# Editing an antibody against a Raineyella proteic killer suppression protein

The surface this antibody Fv covers on the proteic killer suppression protein from Raineyella is a mostly helical patch, with an adjoining loop and the edge of a strand. It mixes charged side chains with nonpolar ones. All structures here are computed, and every effect on binding is a judgment from a modelled interface rather than a measurement.

Target: MRAVDKRLERLANDDAARTKQLGAQAARRLLLRINELKSCSSEAELRAGPGNWHPVLHDWPGCLAGRVSGDFRIIVELMNDGEPYWLIKEIGHAYEH

Starting Fv: VH: EVQLVESGGGLVQPGKSLKLSCEASGFTFSDYDMHWVRQAPGRGLESVAYIDESGSETKYADAVKGRFTVSRDNAKNLLFLQMNILKSEDTAMYYCARLEDADSYWGQGTMVTVSS VL: DIQMTQSPSSLPASLGDRVTINCQASQDIGKALNWYQQKPGKAPKLLIYYASLLVDGVPSRFSGSGSGRDSSFTISSLESEDIGSYYCQQSKTKPWTFGPGTKLEIK

Predicted complex (target, then binder):
């Protein structure tokens, strides 16, 4: 699992940063999404599970979105460039309908 | 405060149809997946249907596949359950619910009785 | 659909007892499992989600554990307000199916 920038990497890996930037509820929910990414190796597996992961066809083609709050999502893509890994592309209000 | 209010239950004969409604308030309805869950008198909870936030993806319990249809009107904050070819085993209290992580919001339920 | 079972179906217990309810899934669900309490005439109340996470405001005497196909729910010291029915629910695959329930009673 990797992130496209340092802000996203900090949100994925630092408990205090998550809580400060997102609040307690969204930070907890983001941690659940992160744990699901660590335990799932395919899009099919991720979409079937508890994170309510959905394709994001318009704003993020080829990506899945998981809920972090009412307005906020985590956007990920399954990369397979040698080995499969999840790439975090956004955490925020970043998406379509 | 999140509120869910079911309506449309009642007494109906086997083989007939009934449409349930659930009115949502206190949250942005179009942002949330929704569930229908039922409970027969004196029995346990049973999932009935799931619908995603846009209405484009639905899932059904095996017992109701092909007979029930879940839908939503996001402009009106309404969730629906169309129940066709009703059977006596469909007799239950029907709840609409918003279920996600630590969040669990349920309506009061609407009673459906299928009897001749 | 994923089949869920619970044991025991009925559990008479005394105040102060440690109570354990078990839940089994028909396939591997990881930690995608919730626990609900239901009082007569009321909608279910979520106590535990993701197998072991306590909902804010739920007393610490409630706990959950497990992964894969087997999960358990524990009340460390039973109180009179804990009487009711308890349901596990898998959240691995929609529709999210429930166990048949455990009725907890004071003996």
């Amino acid at each position: 699992m990797r992130a496209v920038d340092k802000r996203l990497e900090r949100l994925a890996n630092d408990d205090a940063a998550r809580t400060k930037q997102l609040g307690a509820q969204a930070a907890r929910r983001l941690l659940l999404r992160i744990n699901e990414l660590k335990s799932c190796s395919s899009e099919a597996e991720l979409r079937a599970g508890p994170g309510n992961w959905h394709p994001v066809l318009h704003d993020w083609p080829g990506c899945l979105a998981g809920r972090v709050s009412g307005d906020f999502r985590i956007i990920v893509e399954l990369m397979n460039d040698g080995e499969p890994y999840w790439l975090i592309k956004e955490i925020g209000h970043a998406y379509e309908h | 405060e999140v509120q869910l209010v079911e309506s449309g239950g009642g007494l109906v004969q086997p083989g007939k149809s009934l449409k349930l409604s659930c009115e949502a308030s206190g949250f942005t309805f179009s942002d949330y997946d929704m569930h229908w869950v039922r409970q027969a008198p004196g029995r346990g909870l049973e999932s009935v249907a799931y619908i995603d936030e846009s209405g484009s993806e639905t899932k059904y319990a095996d017992a109701v596949k092909g007979r029930f249809t879940v839908s939503r009107d996001n402009a009106k904050n309404l969730l629906f359950l169309q129940m066709n070819i009703l059977k006596s085993e469909d007799t239950a209290m029907y709840y609409c619910a918003r279920l996600e992580d630590a969040d669990s919001y349920w309506g009061q339920g609407t009673m459906v009785t299928v009897s001749s | 659909d994923i089949q869920m079972t619970q044991s025991p179906s009925s559990l008479p217990a005394s105040l102060g007892d440690r109570v354990t309810i078990n839940c089994q899934a028909s396939q591997d669900i990881g930690k995608a499992l919730n626990w609900y309490q239901q009082k007569p005439g009321k909608a279910p109340k979520l106590l535990i989600y993701y197998a072991s996470l306590l909902v804010d405001g739920v007393p610490s005497r409630f706990s959950g554990s497990g992964s894969g196909r087997d999960s358990s729910f524990t009340i460390s010291s039973l109180e009179s307000e804990d009487i009711g029915s308890y349901y596990c629910q898998q959240s691995k695959t929609k529709p999210w199916t429930f166990g048949p329930g455990t009725k907890l009673e004071i003996k």

Numbering is sequential along each chain. Binder residues are labelled VH or VL, and unlabelled residues belong to the target. Each mutant is compared with the parent, the best design so far.

## VH p.Ala102Glu

In the model, VH p.Ala102Glu appears to boost binding. The alanine in CDR-H3 has no steady contact, whereas glutamate forms a salt bridge with Arg29. The added charge pairing probably outweighs the packing that VH Asp101 loses against that arginine. This mutant becomes the parent.

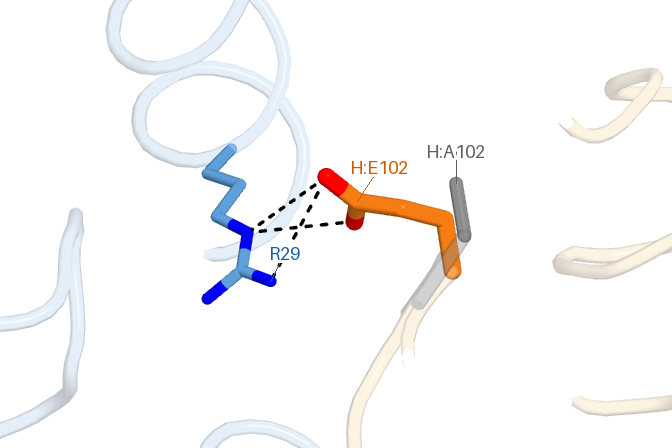
VH p.Ala102Glu beside Arg29, with the old side chain gray, the new one orange and target residues blue. Throughout, dashed lines are the polar contacts of just the one model drawn; a bond that most other predictions lack is treated as absent in the text.

## VH p.Glu100Met and p.Asp101Glu

With VH p.Glu100Met and p.Asp101Glu, predicted affinity is far lower than the parent's. VH Glu100 normally pairs with Arg29 and Arg67, and VH Asp101 with Arg29 and Arg33. Methionine removes one charge and glutamate pushes the other outward, so either could upset the pairing. The mutant has no reliable modelled pose and is dropped.

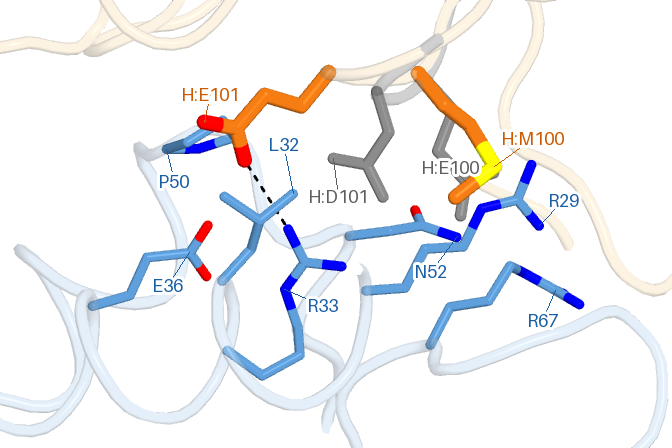
VH p.Glu100Met and p.Asp101Glu with Arg29, Arg33 and Arg67.

## VL p.Tyr50Ser and p.Lys94Ser

VL p.Tyr50Ser with p.Lys94Ser is expected to make a far inferior binder. In the parent, VL Tyr50 of CDR-L2 rests on Leu32, while VL Lys94 of CDR-L3 lies against Ala48 and hydrogen-bonds to the backbone from Arg47 to Gly49. Serine may be too short for one or both jobs. No convincing complex emerges, and the parent stays.

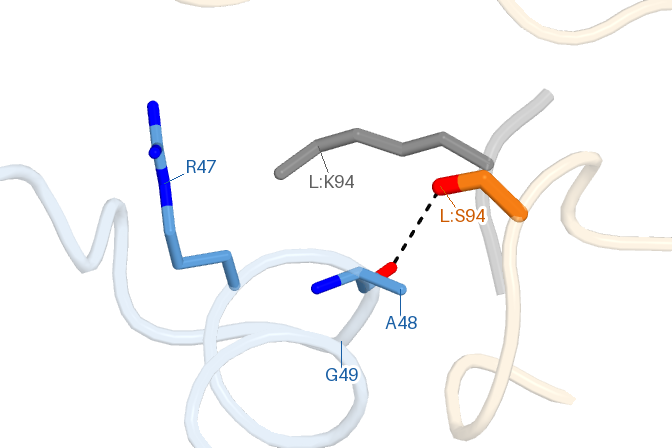
VL p.Lys94Ser with Arg47, Ala48 and Gly49.

## VL p.Ser91Ile and p.Lys92Arg

If VL p.Ser91Ile and p.Lys92Arg are introduced, binding is predicted to improve. In CDR-L3, isoleucine packs against Pro50, which serine only grazes. Arginine keeps the salt bridge to Glu45, leans on that residue and hydrogen-bonds to the Ser39 backbone, while a backbone bond to Gly49 disappears. Either change could supply the gain, and both are carried forward.

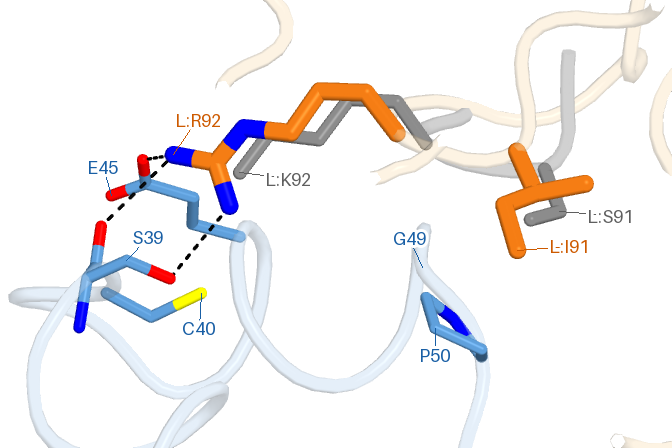
VL p.Ser91Ile and p.Lys92Arg with Ser39, Glu45, Gly49 and Pro50.

## VH p.Tyr32Phe, VH p.Glu53Met and VL p.Trp96Phe

The mutant with VH p.Tyr32Phe, VH p.Glu53Met and VL p.Trp96Phe is a keeper, with better predicted binding. VH Phe32 in CDR-H1 still packs on Arg67, and VH Met53 in CDR-H2 on His54. VL Phe96 in CDR-L3 retains Gly49 but gives up tryptophan's contact with Pro50 and its hydrogen bond to the Ala48 backbone. VH Asp33 also loses a hydrogen bond to His54, and VL Ile91 loosens from Pro50. These contacts do not explain the gain, but all three changes enter the parent.

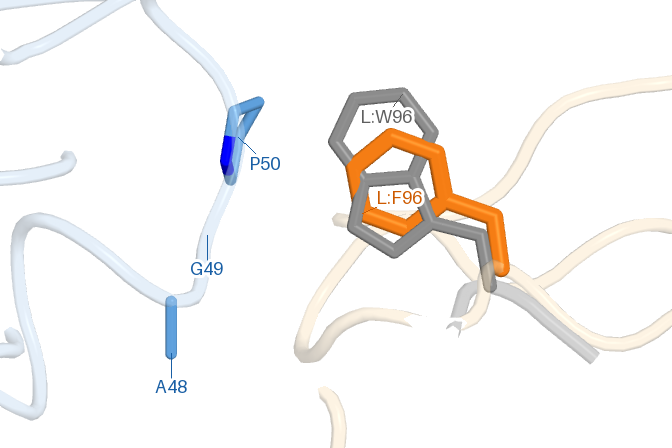
VL p.Trp96Phe with Ala48, Gly49 and Pro50.

## VL p.Ser52Asn and p.Ile91Met

After VL p.Ser52Asn and p.Ile91Met, computed affinity is level with the parent's. VL position 52 has no lasting contact either way, and methionine, like isoleucine, only brushes Pro50. New contacts from VL Tyr50 to Asn35 and VH Asp101 to Arg29 bring no net benefit. Neither change is kept.

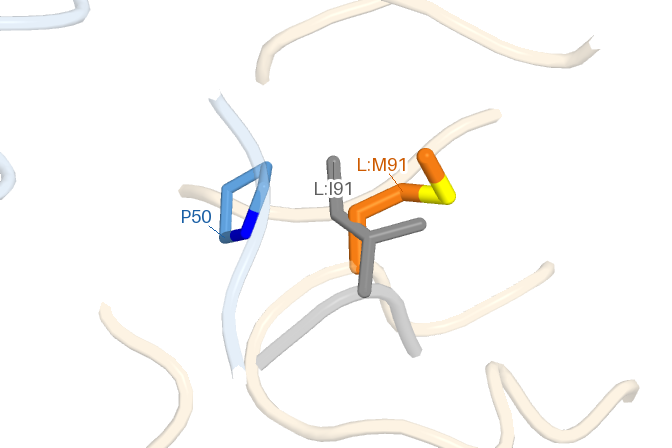
VL p.Ile91Met beside Pro50.

## VH p.Met53His, VL p.Ile91Leu and VL p.Arg92Tyr

Together, VH p.Met53His, VL p.Ile91Leu and VL p.Arg92Tyr appear to compromise modelled binding. Histidine adds a hydrogen bond to His54, and leucine remains as peripheral as isoleucine. Tyrosine loses both the Glu45 salt bridge and the Ser39 bond. Removing the positive charge is a plausible cause, though it is not isolated. The parent stands.

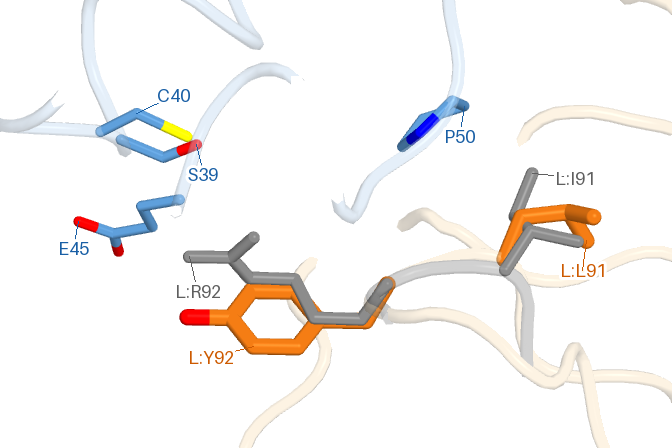
VL p.Ile91Leu and p.Arg92Tyr with Ser39, Glu45 and Pro50.

## VL p.Arg92Leu and p.Phe96Leu

For VL p.Arg92Leu with p.Phe96Leu, predicted affinity is much lower. Leucine cannot reproduce arginine's polar bonds to Glu45 and Ser39, nor the flat ring that VL Phe96 lays against Gly49. Either loss may matter, but the model finds no dependable pose to inspect. Both changes are discarded.

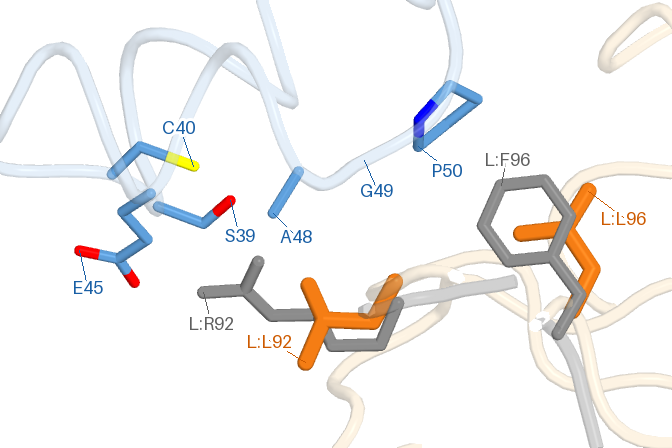
VL p.Arg92Leu and p.Phe96Leu with Ser39, Glu45 and Gly49.

## VH p.Asp101Arg and p.Asp103Ile

VH p.Asp101Arg with p.Asp103Ile presumably leaves the binder far inferior, according to the model. Both CDR-H3 aspartates pair with Arg29, and VH Asp101 also with Arg33. Removing these acids and facing the arginines with another arginine probably turns attraction into repulsion. The pose becomes uncertain, and the mutant is set aside.

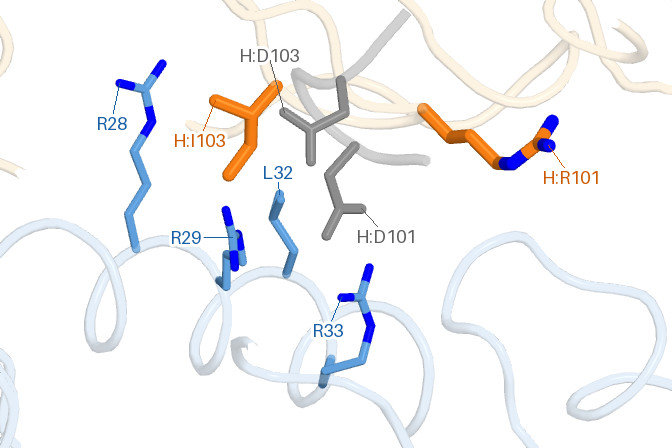
VH p.Asp101Arg and p.Asp103Ile with Arg29 and Arg33.

## VL p.Tyr50Thr

If VL p.Tyr50Thr is introduced, binding is expected to stay about the same. Threonine packs on Leu32 as tyrosine does, so the ring seems dispensable. This points toward VL Lys94 in the earlier double-serine loss, although serine lacks threonine's methyl group and may pack less well. The parent keeps tyrosine.

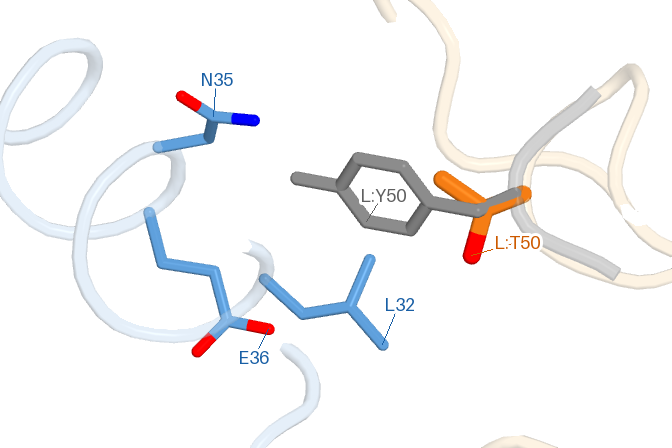
VL p.Tyr50Thr with Leu32, Asn35 and Glu36.

## VL p.Asp56Asn and p.Arg92Lys

The VL p.Asp56Asn and p.Arg92Lys mutant brings no predicted gain or loss. The CDR-L2 aspartate only skims Arg28, and asparagine makes no steady contact. Lysine stays near Ser39 and Glu45 without arginine's bonds to them, which suggests that a nearby positive charge may suffice. The parent is unchanged.

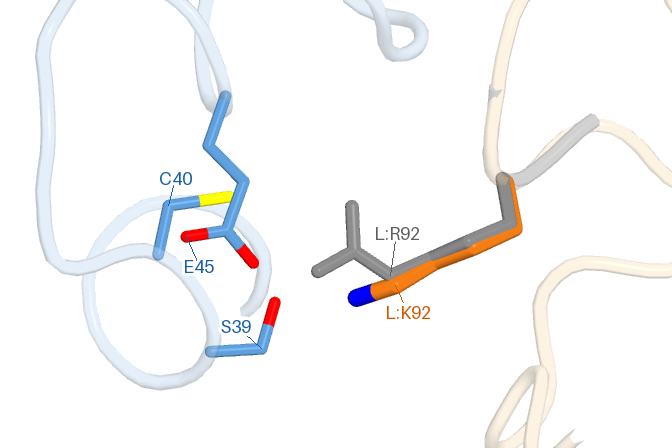
VL p.Arg92Lys with Ser39, Cys40 and Glu45.

## VL p.Asp56Ser

After VL p.Asp56Ser, the model shows parity in affinity with the parent. Serine gives up the faint contact with Arg28, so this acid at the rim seems to contribute little. The change is not adopted.

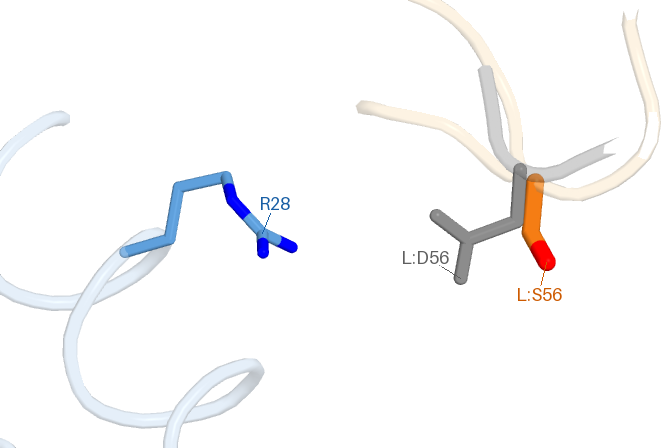
VL p.Asp56Ser near Arg28.

## VH p.Glu100Asp and VL p.Leu53Phe

VH p.Glu100Asp with VL p.Leu53Phe appears neutral for predicted binding. The shorter acid keeps its salt bridge to Arg67 but no longer packs there or pairs with Arg29. In CDR-L2, phenylalanine settles against Arg28 and Leu32, where leucine only grazes Leu32. The effects may cancel, or both may be small. Neither is carried forward.

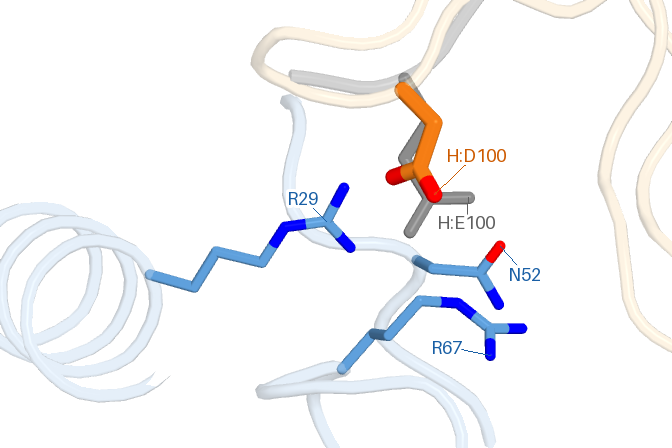
VH p.Glu100Asp with Arg29, Asn52 and Arg67.

## VH p.Met53Leu

With VH p.Met53Leu, predicted affinity is similar to the parent's. Leucine covers His54 as methionine does, suggesting that either nonpolar side chain serves. Elsewhere, VH Glu100 gains packing on Asn52 and VL Arg92 loses its Ser39 bond. Methionine stays.

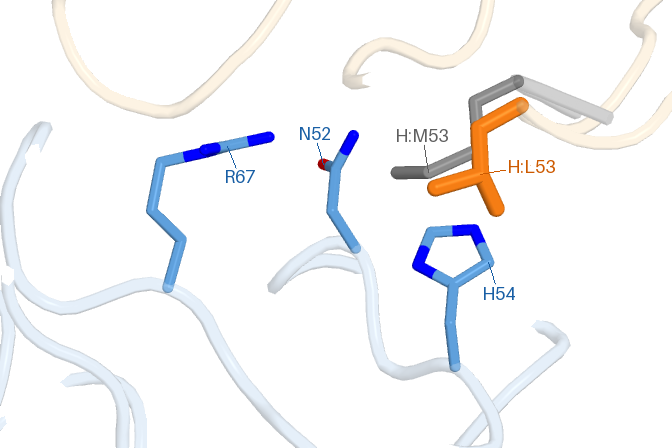
VH p.Met53Leu with Asn52, His54 and Arg67.

## VH p.Ser54Asp and p.Glu102Pro

VH p.Ser54Asp with p.Glu102Pro is expected to make an inferior binder. VH position 54 in CDR-H2 has no steady contact before or after. Proline removes glutamate's salt bridge to Arg29 and hydrogen bond to Gln25, and neighbouring VH Asp101 loses its bridges to Arg29 and Arg33. Proline's rigid backbone may reshape the loop, and new VL contacts do not compensate. The mutant is dropped.

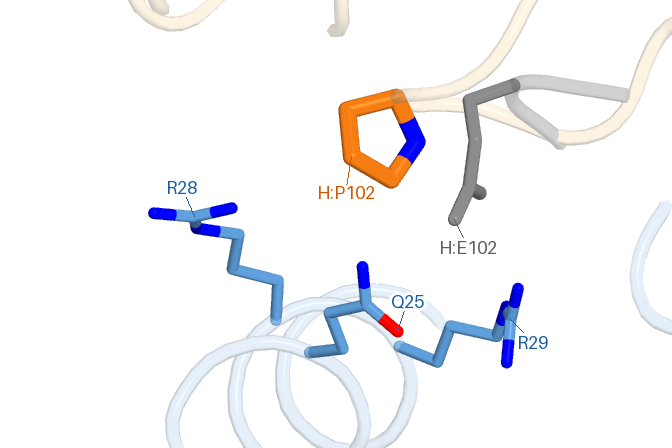
VH p.Glu102Pro with Gln25, Arg28 and Arg29.

## VH p.Asp33His and p.Asp101Tyr

If VH p.Asp33His and p.Asp101Tyr are introduced, binding is predicted to weaken. Histidine in CDR-H1, like aspartate, makes only glancing contact near Asn52. Tyrosine packs on Leu32, Glu36 and Pro50 and ends the like-charge encounter with Glu36, but forfeits the bridges to Arg29 and Arg33. VH Asp31 and VH Glu100 also release Arg67, though the former picks up Arg73. The new contacts seem a poor trade, and the parent remains.

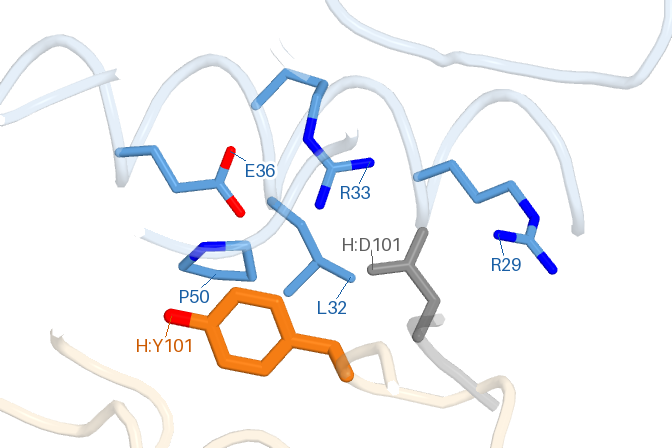
VH p.Asp101Tyr with Arg29, Leu32, Arg33, Glu36 and Pro50.

## VH p.Glu102Asn and VL p.Lys94Ile

The mutant with VH p.Glu102Asn and VL p.Lys94Ile is rejected, with far worse predicted binding. Asparagine lacks the charge to pair with Arg29, and isoleucine's side chain cannot donate hydrogen bonds to the backbone around Arg47 and Gly49. Without a trustworthy pose, the two effects cannot be separated.

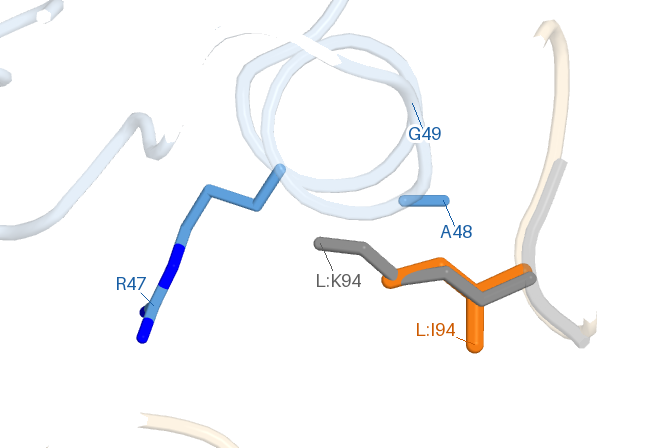
VL p.Lys94Ile laid onto the parent's pose, with Arg47, Ala48 and Gly49.

## The resulting design

The best design carries VH p.Tyr32Phe, p.Glu53Met and p.Ala102Glu with VL p.Ser91Ile, p.Lys92Arg and p.Trp96Phe. It is predicted to bind far better than the start, through a confidently modelled interface.

Final Fv: VH: EVQLVESGGGLVQPGKSLKLSCEASGFTFSDFDMHWVRQAPGRGLESVAYIDMSGSETKYADAVKGRFTVSRDNAKNLLFLQMNILKSEDTAMYYCARLEDEDSYWGQGTMVTVSS VL: DIQMTQSPSSLPASLGDRVTINCQASQDIGKALNWYQQKPGKAPKLLIYYASLLVDGVPSRFSGSGSGRDSSFTISSLESEDIGSYYCQQIRTKPFTFGPGTKLEIK

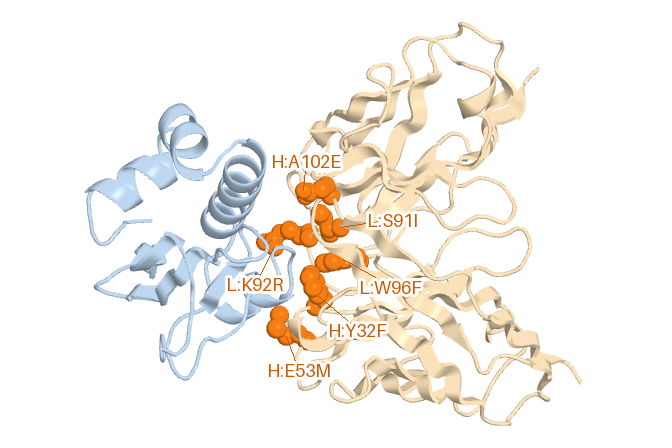
The final complex, with the target pale blue, the binder pale orange and side chains that differ from the start as orange spheres.

## What this target wants

The predictions favor an acidic CDR-H3, with VH Glu100, Asp101, Glu102 and Asp103 facing Arg29, Arg33 and Arg67. Glutamate at VH 102 is the only gain traced to a single change. In CDR-L3, they favor a positive side chain at VL 92 near Glu45 and lysine at VL 94 against the Arg47 to Gly49 backbone.

Around these polar contacts, the favored design places phenylalanines at VH 32 on Arg67 and VL 96 on Gly49. Methionine or leucine at VH 53 suits His54, and tyrosine or threonine at VL 50 suits Leu32. VL 52, 56 and 91 look tolerant.

The predictions argue against neutralizing or reversing the CDR-H3 acids, putting proline among them, or removing the positive charges at VL 92 and 94. Every such mutant fares worse in the model, though each carries another change that may share the blame.